Substitutions in a minibinder against Pelistega indica lysozyme

Target, lysozyme from Pelistega indica: MTHQTAVATSAEGIKFISRWEGFSAKPYRDVVGVPTIGFGATYYPNGKRVTLNDAPITKEQGIELLKHTVQDFEDAVNTYVTVTLNQNQFDAIVSFAYNVGIEAFKKSTLLKLLNKGQPYAAAQEFLKWNKAGGKSIAGLSNRRKAEKELFLR

Starting minibinder: MTEEEKKELFDKLYDLVMKAVEAAGDDEEPEKFVKIAKDIVKKKGLEGLLDPLDILDDILEQAKKEGWPLEAVQNRAAKIINKIKEYIEKQ

The predicted pose of the binder on its target:
């Protein structure tokens, strides 16, 4: 059986990410105060920044924006992961980086173990990323478990 | 502030944030818990927390309007919790 090297998020991976991000038809401020729309987009495909006065979008448009938004995270995964990934592994790691951020991903033990060719040990590392302010958050735990499951599928 | 006072304040604000998160998921009034949190930070002279709490209010309003799953709301709130913890530890 031949395994494909994945370098872009699949359609299924985009749907997976969208499950955890919440959809917003109207712009709102995200956690850092940046105008945000759809499933977390801060720019449109034409490069224009989202503003708080922008017109509402549909959920379908939000999915299309998400495909664009994840490209920076795909680039990070392709840059920093030095081993071959199958599609499920790639999608799970992009989802993880999208949530925790590129800098946290770069510094993670998950990335280090993955690059040492230890994917099962790397998979366990997802579960550790479930806290805020030193307290476990059920929604983060559930997302990490789903990402680990996807990664190992 | 003593380390004990910082822990008590954080736990109280954490509880209020999580109550607001749960209320948003149940189509209840999340804004009442955020208002209590804002009042506490004003009384304590911790105005640096008002902006994160205003942003939380925006997120909860949008989550309620769009019917976000609780897990998505919790994912967004986690970063506000981290900002609250970080700010309190500097005091």
């Amino acid at each position: 059986m031949t395994h494909q090297t994945a370098v872009a998020t699949s359609a299924e991976g985009i749907k997976f990410i969208s499950r955890w991000e919440g959809f917003s038809a109207k712009p709102y401020r995200d956690v850092v105060g940046v105008p945000t729309i759809g499933f977390g987009a801060t720019y449109y495909p034409n490069g224009k920044r989202v503003t708080l006065n922008d017109a509402p979008i549909t959920k379908e448009q939000g999915i299309e924006l998400l495909k664009h938004t994840v490209q920076d995270f795909e680039d990070a995964v392709n840059t920093y992961v030095t081993v071959t990934l199958n599609q499920n592994q790639f999608d799970a790691i992009v989802s993880f980086a999208y949530n925790v951020g590129i800098e946290a991903f770069k510094k993670s033990t998950l990335l280090k173990l993955l690059n040492k060719g230890q994917p099962y040990a790397a998979a366990q590392e997802f579960l550790k990323w479930n806290k805020a302010g030193g307290k476990s958050i059920a929604g983060l735990s559930n997302r990490r478990k789903a990402e680990k499951e996807l990664f190992l599928r | 502030m003593t380390e004990e006072e910082k822990k008590e304040l954080f736990d109280k604000l954490y509880d209020l944030v999580m109550k607001a998160v749960e209320a948003a998921g149940d189509d209840e009034e999340p804004e009442k818990f955020v208002k209590i949190a804002k009042d506490i930070v004003k009384k304590k002279g911790l105005e640096g927390l008002l902006d994160p709490l205003d942003i939380l209010d925006d997120i909860l309003e949008q989550a309620k309007k769009e019917g976000w799953p609780l897990e998505a709301v919790q994912n967004r709130a986690a970063k506000i919790i981290n900002k609250i913890k970080e700010y309190i530890e500097k005091q």

All structures and changes in binding described here came from computation, and none was measured.

Variant 1. Glu71Ile/Ala78Met changed the binder's fourth helix. Glu71 had touched the target's Trp20 and Gly139 and hydrogen-bonded to its Asn142, while Ala78 lay against target Leu140. Incorporating the pair was predicted to reduce affinity sharply, and the starting design remained the incumbent. No reliable complex emerged. Isoleucine cannot make the side-chain hydrogen bond, and methionine may have been too long for its site.

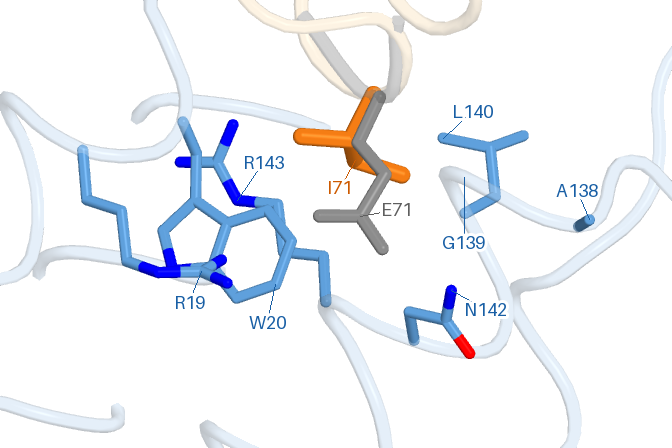
Glu71Ile overlaid on the earlier pose near target Trp20, Gly139 and Asn142, with the old side chain gray, the new one orange and target residues blue. Here and below, any dashes link polar atoms that lie close in one sampled model; the text follows the consensus of the predictions, so the two can differ.

Variant 2. In Glu66Arg/Ile81Val, the original glutamate had contacted the target's Phe23 and Ser24 and hydrogen-bonded to its Ala25 backbone, and the isoleucine had touched target Ala132. The pair weakened the modelled interaction and was dropped. Val81 still reached Ala132, but Arg66 kept only Ser24, and binder Lys83 lost its hydrogen bond to the target's Val31 backbone. The charge reversal near target Lys26 may also have cost something.

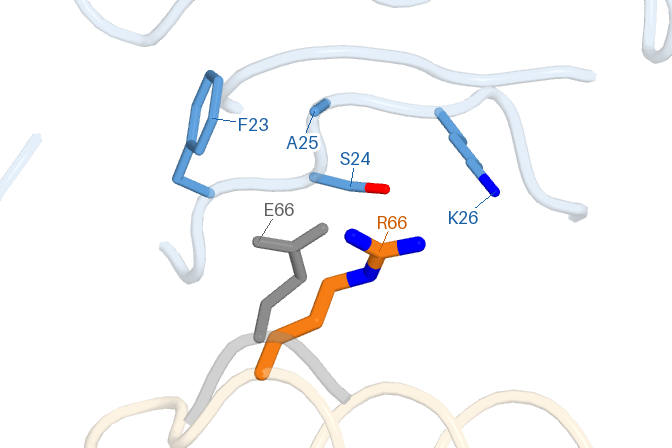
Glu66Arg beside target Phe23, Ser24, Ala25 and Lys26.

Variant 3. Ile55Trp/Ile59Gly altered the third helix, where Ile55 had met the target's Val31 and Gly33, and Ile59 its Tyr28, Asp30 and Val31. The substitutions rendered the binder far less potent in the prediction and were discarded. Trp55 touched only Val31, and Gly59 merely grazed Tyr28 and Arg29. Glycine probably removed hydrophobic packing and loosened the helix, with the larger neighbor unable to compensate.

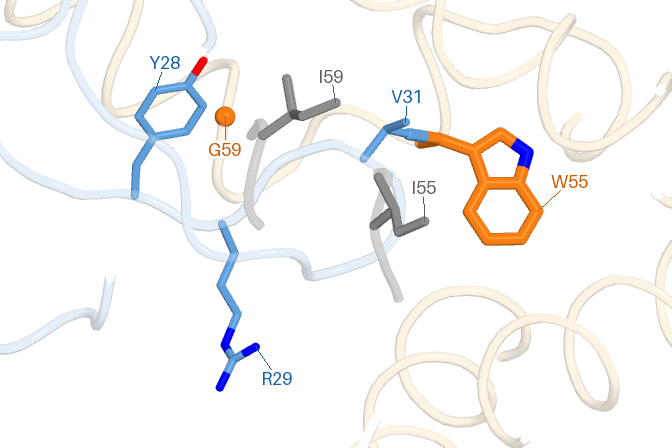
Ile55Trp/Ile59Gly near target Tyr28, Arg29 and Val31, with the old binder overlaid on the new pose.

Variant 4. Trp68Tyr/Ala78Val replaced a loop tryptophan that had covered the target's Gly22, Phe23 and Tyr28 and hydrogen-bonded to the Phe23 backbone, along with the alanine facing target Leu140. Predicted affinity fell steeply, so the incumbent stayed. Tyr68 hydrogen-bonded to the Phe23 and Ser24 backbone but left Gly22 and Tyr28, while Val78 added target Ala132 and Ile137. Contacts along the binder's third helix shifted, suggesting that the smaller ring or the branched valine had changed how the binder sat.

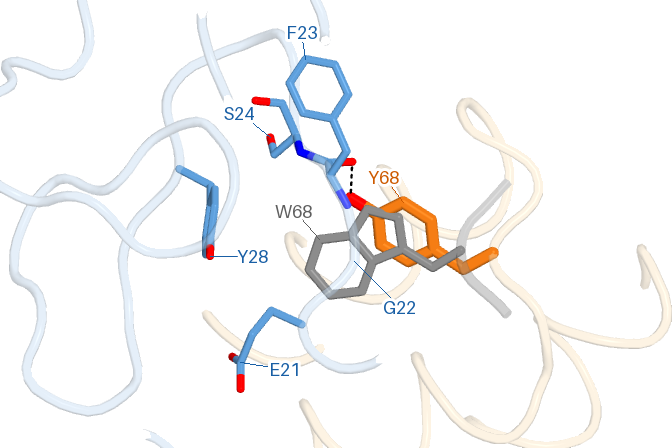
Trp68Tyr beside target Gly22, Phe23, Ser24 and Tyr28.

Variant 5. Asn82Trp/Lys83Ile changed polar residues in the fourth helix. Asn82 had touched the target's Ala132 and hydrogen-bonded to its Gly133 backbone, and Lys83 had bonded to its Val31 backbone. The computed interaction became much weaker, and the pair was dropped. The binder found no dependable placement, perhaps because bulky, greasy side chains poorly suited exposed backbone that offered hydrogen bonds.

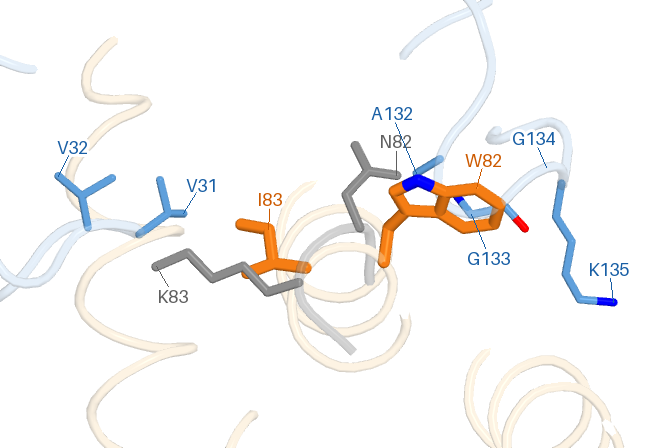
Asn82Trp/Lys83Ile overlaid on the earlier pose near target Val31, Ala132 and Gly133.

Variant 6. Tyr14Lys/Gln62Lys spanned the first and third helices. Tyr14 had rested against the target's Lys135 and Ile137, and Gln62 against its Ser24 and Tyr28, with a hydrogen bond to Ser24. The pair left the binder far less potent in the model and was rejected. Lys62 preserved the glutamine's contacts, but Lys14 only brushed the target. Salt bridges from binder Asp11 to target Lys135 and binder Asp58 to target Arg29 vanished. Added positive charge plausibly disfavored this basic surface.

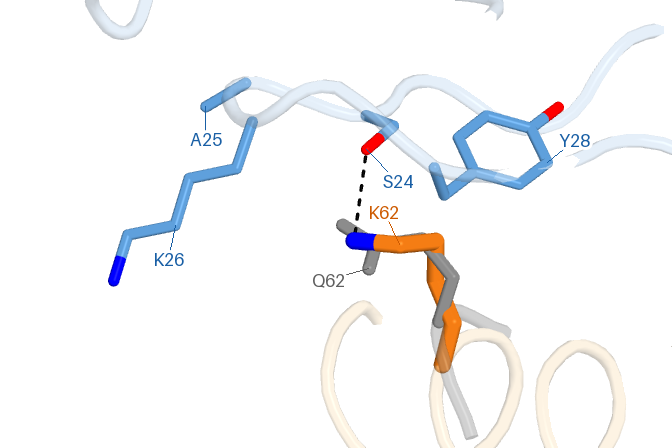
Gln62Lys beside target Ser24, Lys26 and Tyr28.

Variant 7. Phe10Tyr/Tyr14Leu changed neighboring aromatics on the first helix. Phe10 had contacted the target's Gly133 and Lys135, and Tyr14 its Lys135 and Ile137. Incorporating them lowered predicted affinity, and neither was kept. Tyr10 gained a hydrogen bond to the Gly133 backbone but left Lys135, Leu14 no longer reached Ile137, and binder Asp11 lost its salt bridge. The original rings may have held the target lysine in position for that bridge.

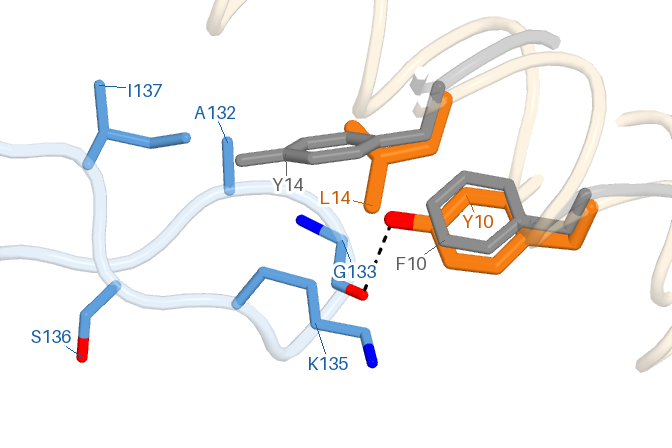
Phe10Tyr/Tyr14Leu beside target Gly133, Lys135 and Ile137.

Variant 8. Met18Asn/Ala78Tyr replaced a first-helix methionine that only skimmed target Ile137 and the alanine against target Leu140. The modelled interaction weakened greatly, and the incumbent stood. Asn18 made no lasting contact. Tyr78 touched Leu140 and target Asn99, but binder Tyr14, Trp68 and Lys83 all lost contacts. Such scattered losses suggested that the large ring had wedged the surfaces apart.

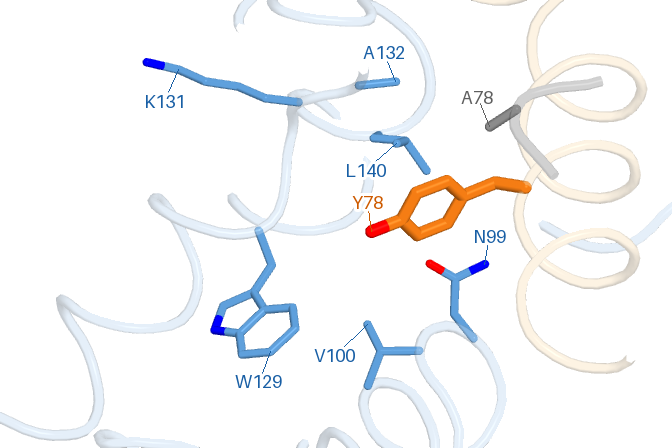
Ala78Tyr near target Asn99, Ala132 and Leu140.

Variant 9. Ile55Leu/Gln62Met changed the third-helix residues that had touched the target's Val31 and Gly33 and its Ser24 and Tyr28, respectively. The pair rendered the binder more potent in the prediction, and this variant became the incumbent. Leu55 contacted Arg29 and Val31, while Met62 lay against Tyr28 without the Ser24 hydrogen bond. Binder Lys83 also lost its bond to Val31. Better nonpolar fit may have outweighed those losses, and both new residues favor helices, but their contributions were not separated.

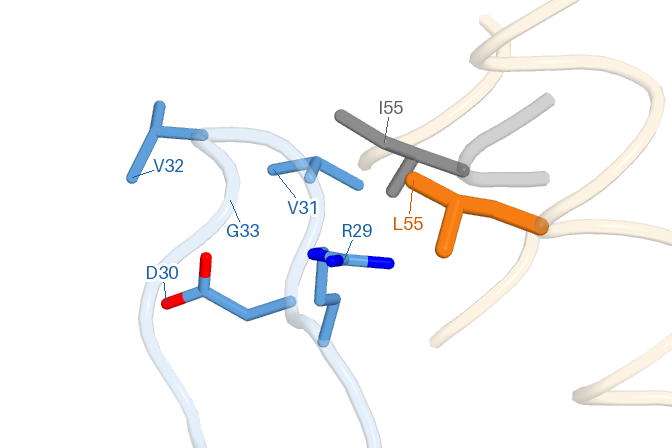
Ile55Leu beside target Arg29, Val31 and Gly33.

Variant 10. Tyr14His/Lys65Leu replaced the tyrosine against target Lys135 and Ile137 and a third-helix lysine that sat close to the like charge of target Lys26. Predicted affinity declined, so variant 9 remained the incumbent. His14 kept Lys135 but missed Ile137, and Leu65 made no persistent contact. Any relief from repulsion apparently failed to repay the smaller ring's lost packing.

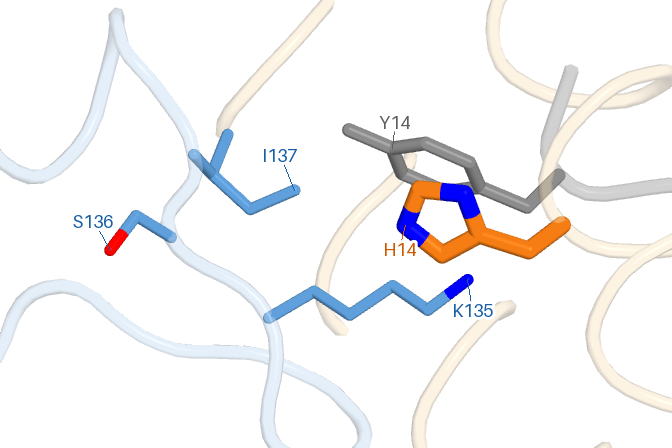
Tyr14His beside target Lys135, Ser136 and Ile137.

Variant 11. Lys65Glu/Trp68Tyr changed the lysine near target Lys26 and the tryptophan, which in the incumbent touched target Gly22 and Phe23 and hydrogen-bonded to the Phe23 backbone. The computed interaction weakened, and the pair was set aside. Glu65 formed a salt bridge with Lys26, and Tyr68 kept the tryptophan's contacts while adding a hydrogen bond to target Ser24. These contacts did not explain the decline, though exposed polar pairs often contribute little.

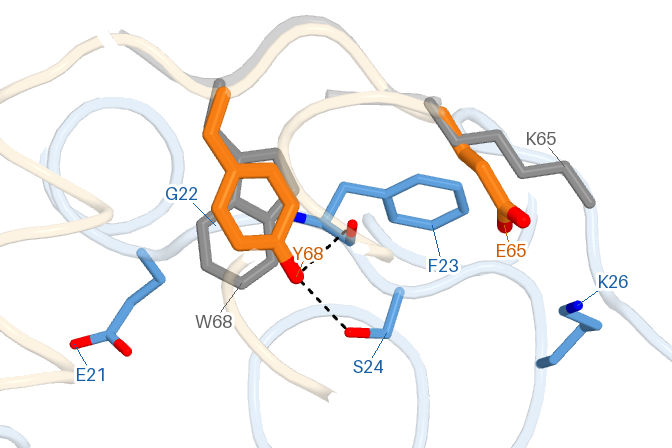
Lys65Glu/Trp68Tyr beside target Gly22, Phe23, Ser24 and Lys26.

Variant 12. Pro30Ala/Glu71Asp replaced a second-helix proline with no steady target contact and the glutamate that met the target's Trp20, Gly139 and Asn142. The binder emerged as more potent in the model, and this variant became the incumbent. Ala30 stayed off the target, Asp71 retained the same partners and the Asn142 hydrogen bond, and binder Leu55 gained target Tyr28. The contacts explained little. A shorter acid may have held the bond with less flexibility, or alanine may have steadied its helix.

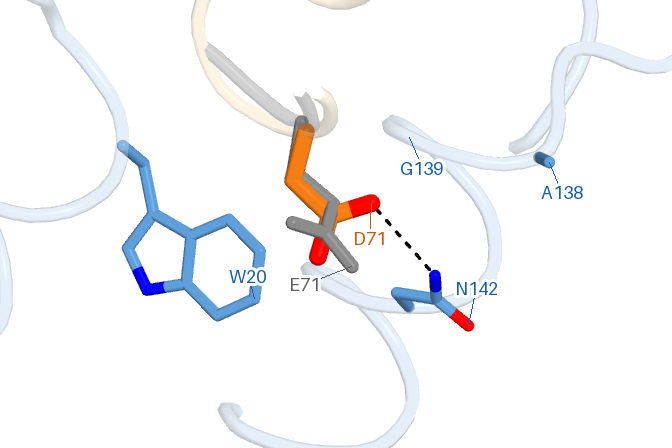
Glu71Asp beside target Trp20, Gly139 and Asn142.

Variant 13. Phe10Leu/Met18Asp changed the ring against target Gly133 and Lys135 and the methionine at the edge of target Ile137. Incorporating the pair was predicted to cut affinity severely, and it was discarded. No trustworthy arrangement of the complex appeared. Leucine may have covered the target loop less well, and aspartate may have disturbed the binder's first helix.

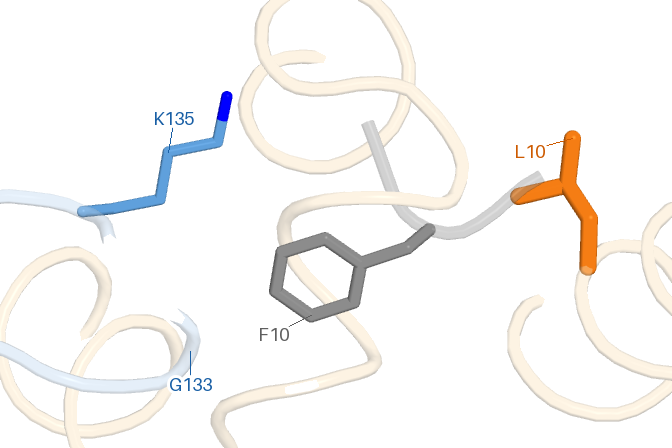
Phe10Leu overlaid on the earlier pose near target Gly133 and Lys135.

Variant 14. Asp71Ala/Asn82Gly replaced the residues hydrogen-bonded to target Asn142 and to the target's Gly133 backbone. The modelled interaction was far weaker, and variant 12 stayed the incumbent. Ala71 touched only target Trp20, and Gly82 scarcely reached target Ala132. Binder Asp51 gained a salt bridge with target Arg29, but this probably could not offset the loss of both polar anchors on the fourth helix.

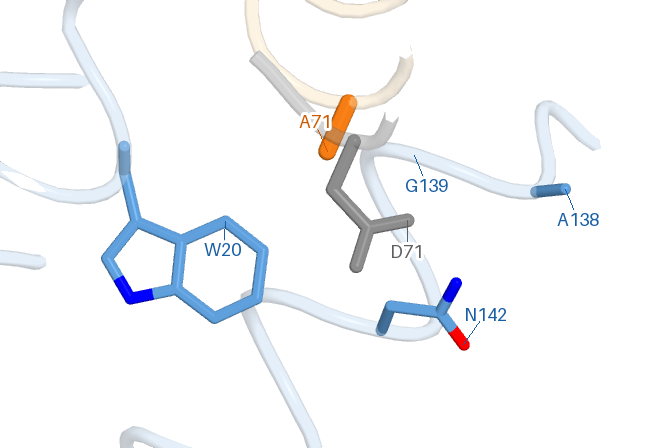
Asp71Ala beside target Trp20, Gly139 and Asn142.

Variant 15. Tyr14Asp/Ile81Gly changed the side chains that had contacted the target's Lys135 and Ile137 and its Ala132, respectively. The substitutions made the binder much less potent in the prediction and were dropped. Asp14 touched only target Gly133, Gly81 had no stable partner, and binder Phe10 and Asp11 both lost Lys135. This loop seemed to need hydrophobic cover more than another negative charge.

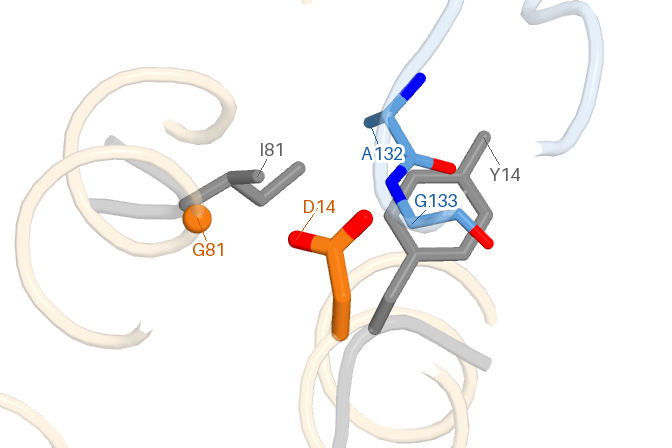
Tyr14Asp/Ile81Gly near target Ala132 and Gly133, with the old binder overlaid on the new pose.

Variant 16. Trp68Met/Ala78Tyr replaced the tryptophan over target Gly22 and Phe23 and the alanine against target Leu140. Computed affinity dropped sharply, and the incumbent was retained. The complex could not be modelled with confidence. Methionine lacks the indole's flat face and hydrogen-bond donor, and tyrosine may again have crowded position 78.

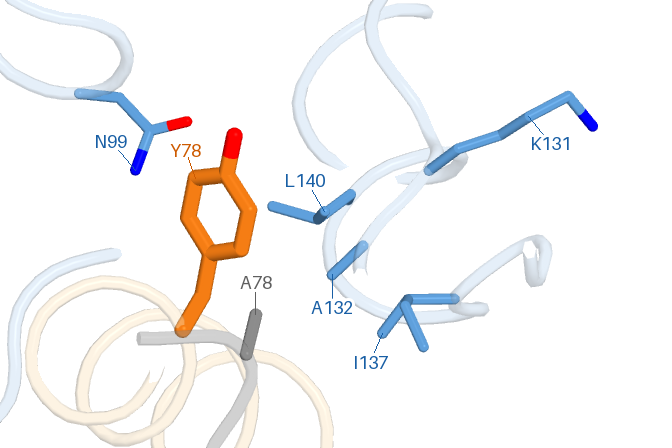
Ala78Tyr near target Asn99, Ile137 and Leu140.

Variant 17. Tyr14Leu/Ala72Pro changed the tyrosine against target Lys135 and Ile137 and a fourth-helix alanine that lightly touched the target's Arg19, Trp20 and Gly22. The predicted interaction weakened greatly, and the pair was rejected. No credible binding mode emerged. Leu14 had been compatible with a complex in variant 7, so proline may have added damage by distorting the helix beside binder Asp71.

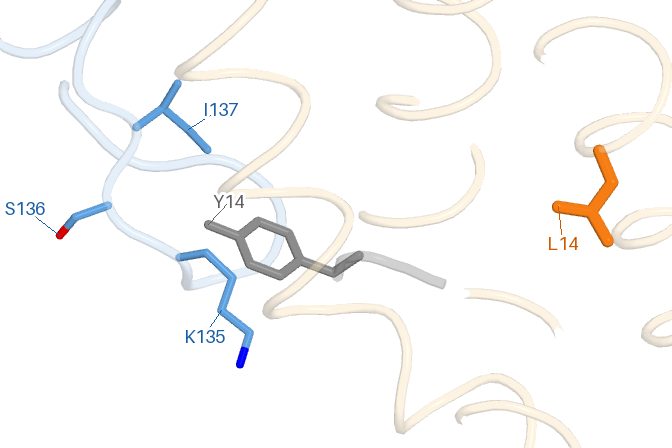
Tyr14Leu overlaid on the earlier pose near target Lys135 and Ile137.

The best design overall was variant 12, carrying Pro30Ala/Ile55Leu/Gln62Met/Glu71Asp. It was predicted to bind far better than the start, with a confidently modelled interface.

Final minibinder: MTEEEKKELFDKLYDLVMKAVEAAGDDEEAEKFVKIAKDIVKKKGLEGLLDPLDLLDDILEMAKKEGWPLDAVQNRAAKIINKIKEYIEKQ

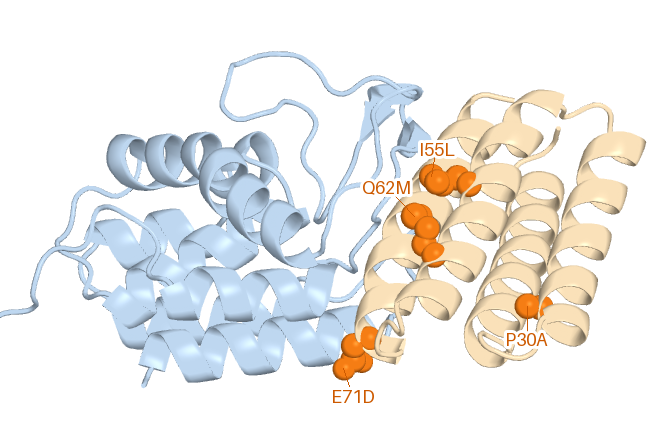
The final complex, with the target pale blue, the binder pale orange and side chains that differ from the start as orange spheres.

Because substitutions came in pairs, preferences at single positions remained inferences. Against the target loop from Ala132 to Ile137, the predictions favored aromatic binder residues Phe10 and Tyr14, an acidic Asp11 for Lys135, a hydrophobic Ile81 and a hydrogen-bonding Asn82. Over the target's Tyr28 to Val31, they favored nonpolar Leu55 and Met62, with the broad ring of Trp68 against target Gly22 and Phe23.

Along the binder's fourth helix, the predictions favored an acid at position 71 for target Asn142, aspartate in the best design, and a small Ala78 against target Leu140. Binder Gln74, Asn75, Arg76, Lys79 and Lys85 were never varied but supplied hydrogen bonds, largely to target backbone. The predictions disfavored variants that enlarged position 78, replaced Tyr14 or Trp68, removed the polar groups at 71 or 82, added positive charge near target lysines, or put glycine or proline into the contacting helices. An extra salt bridge or hydrogen bond did not by itself signal better predicted binding.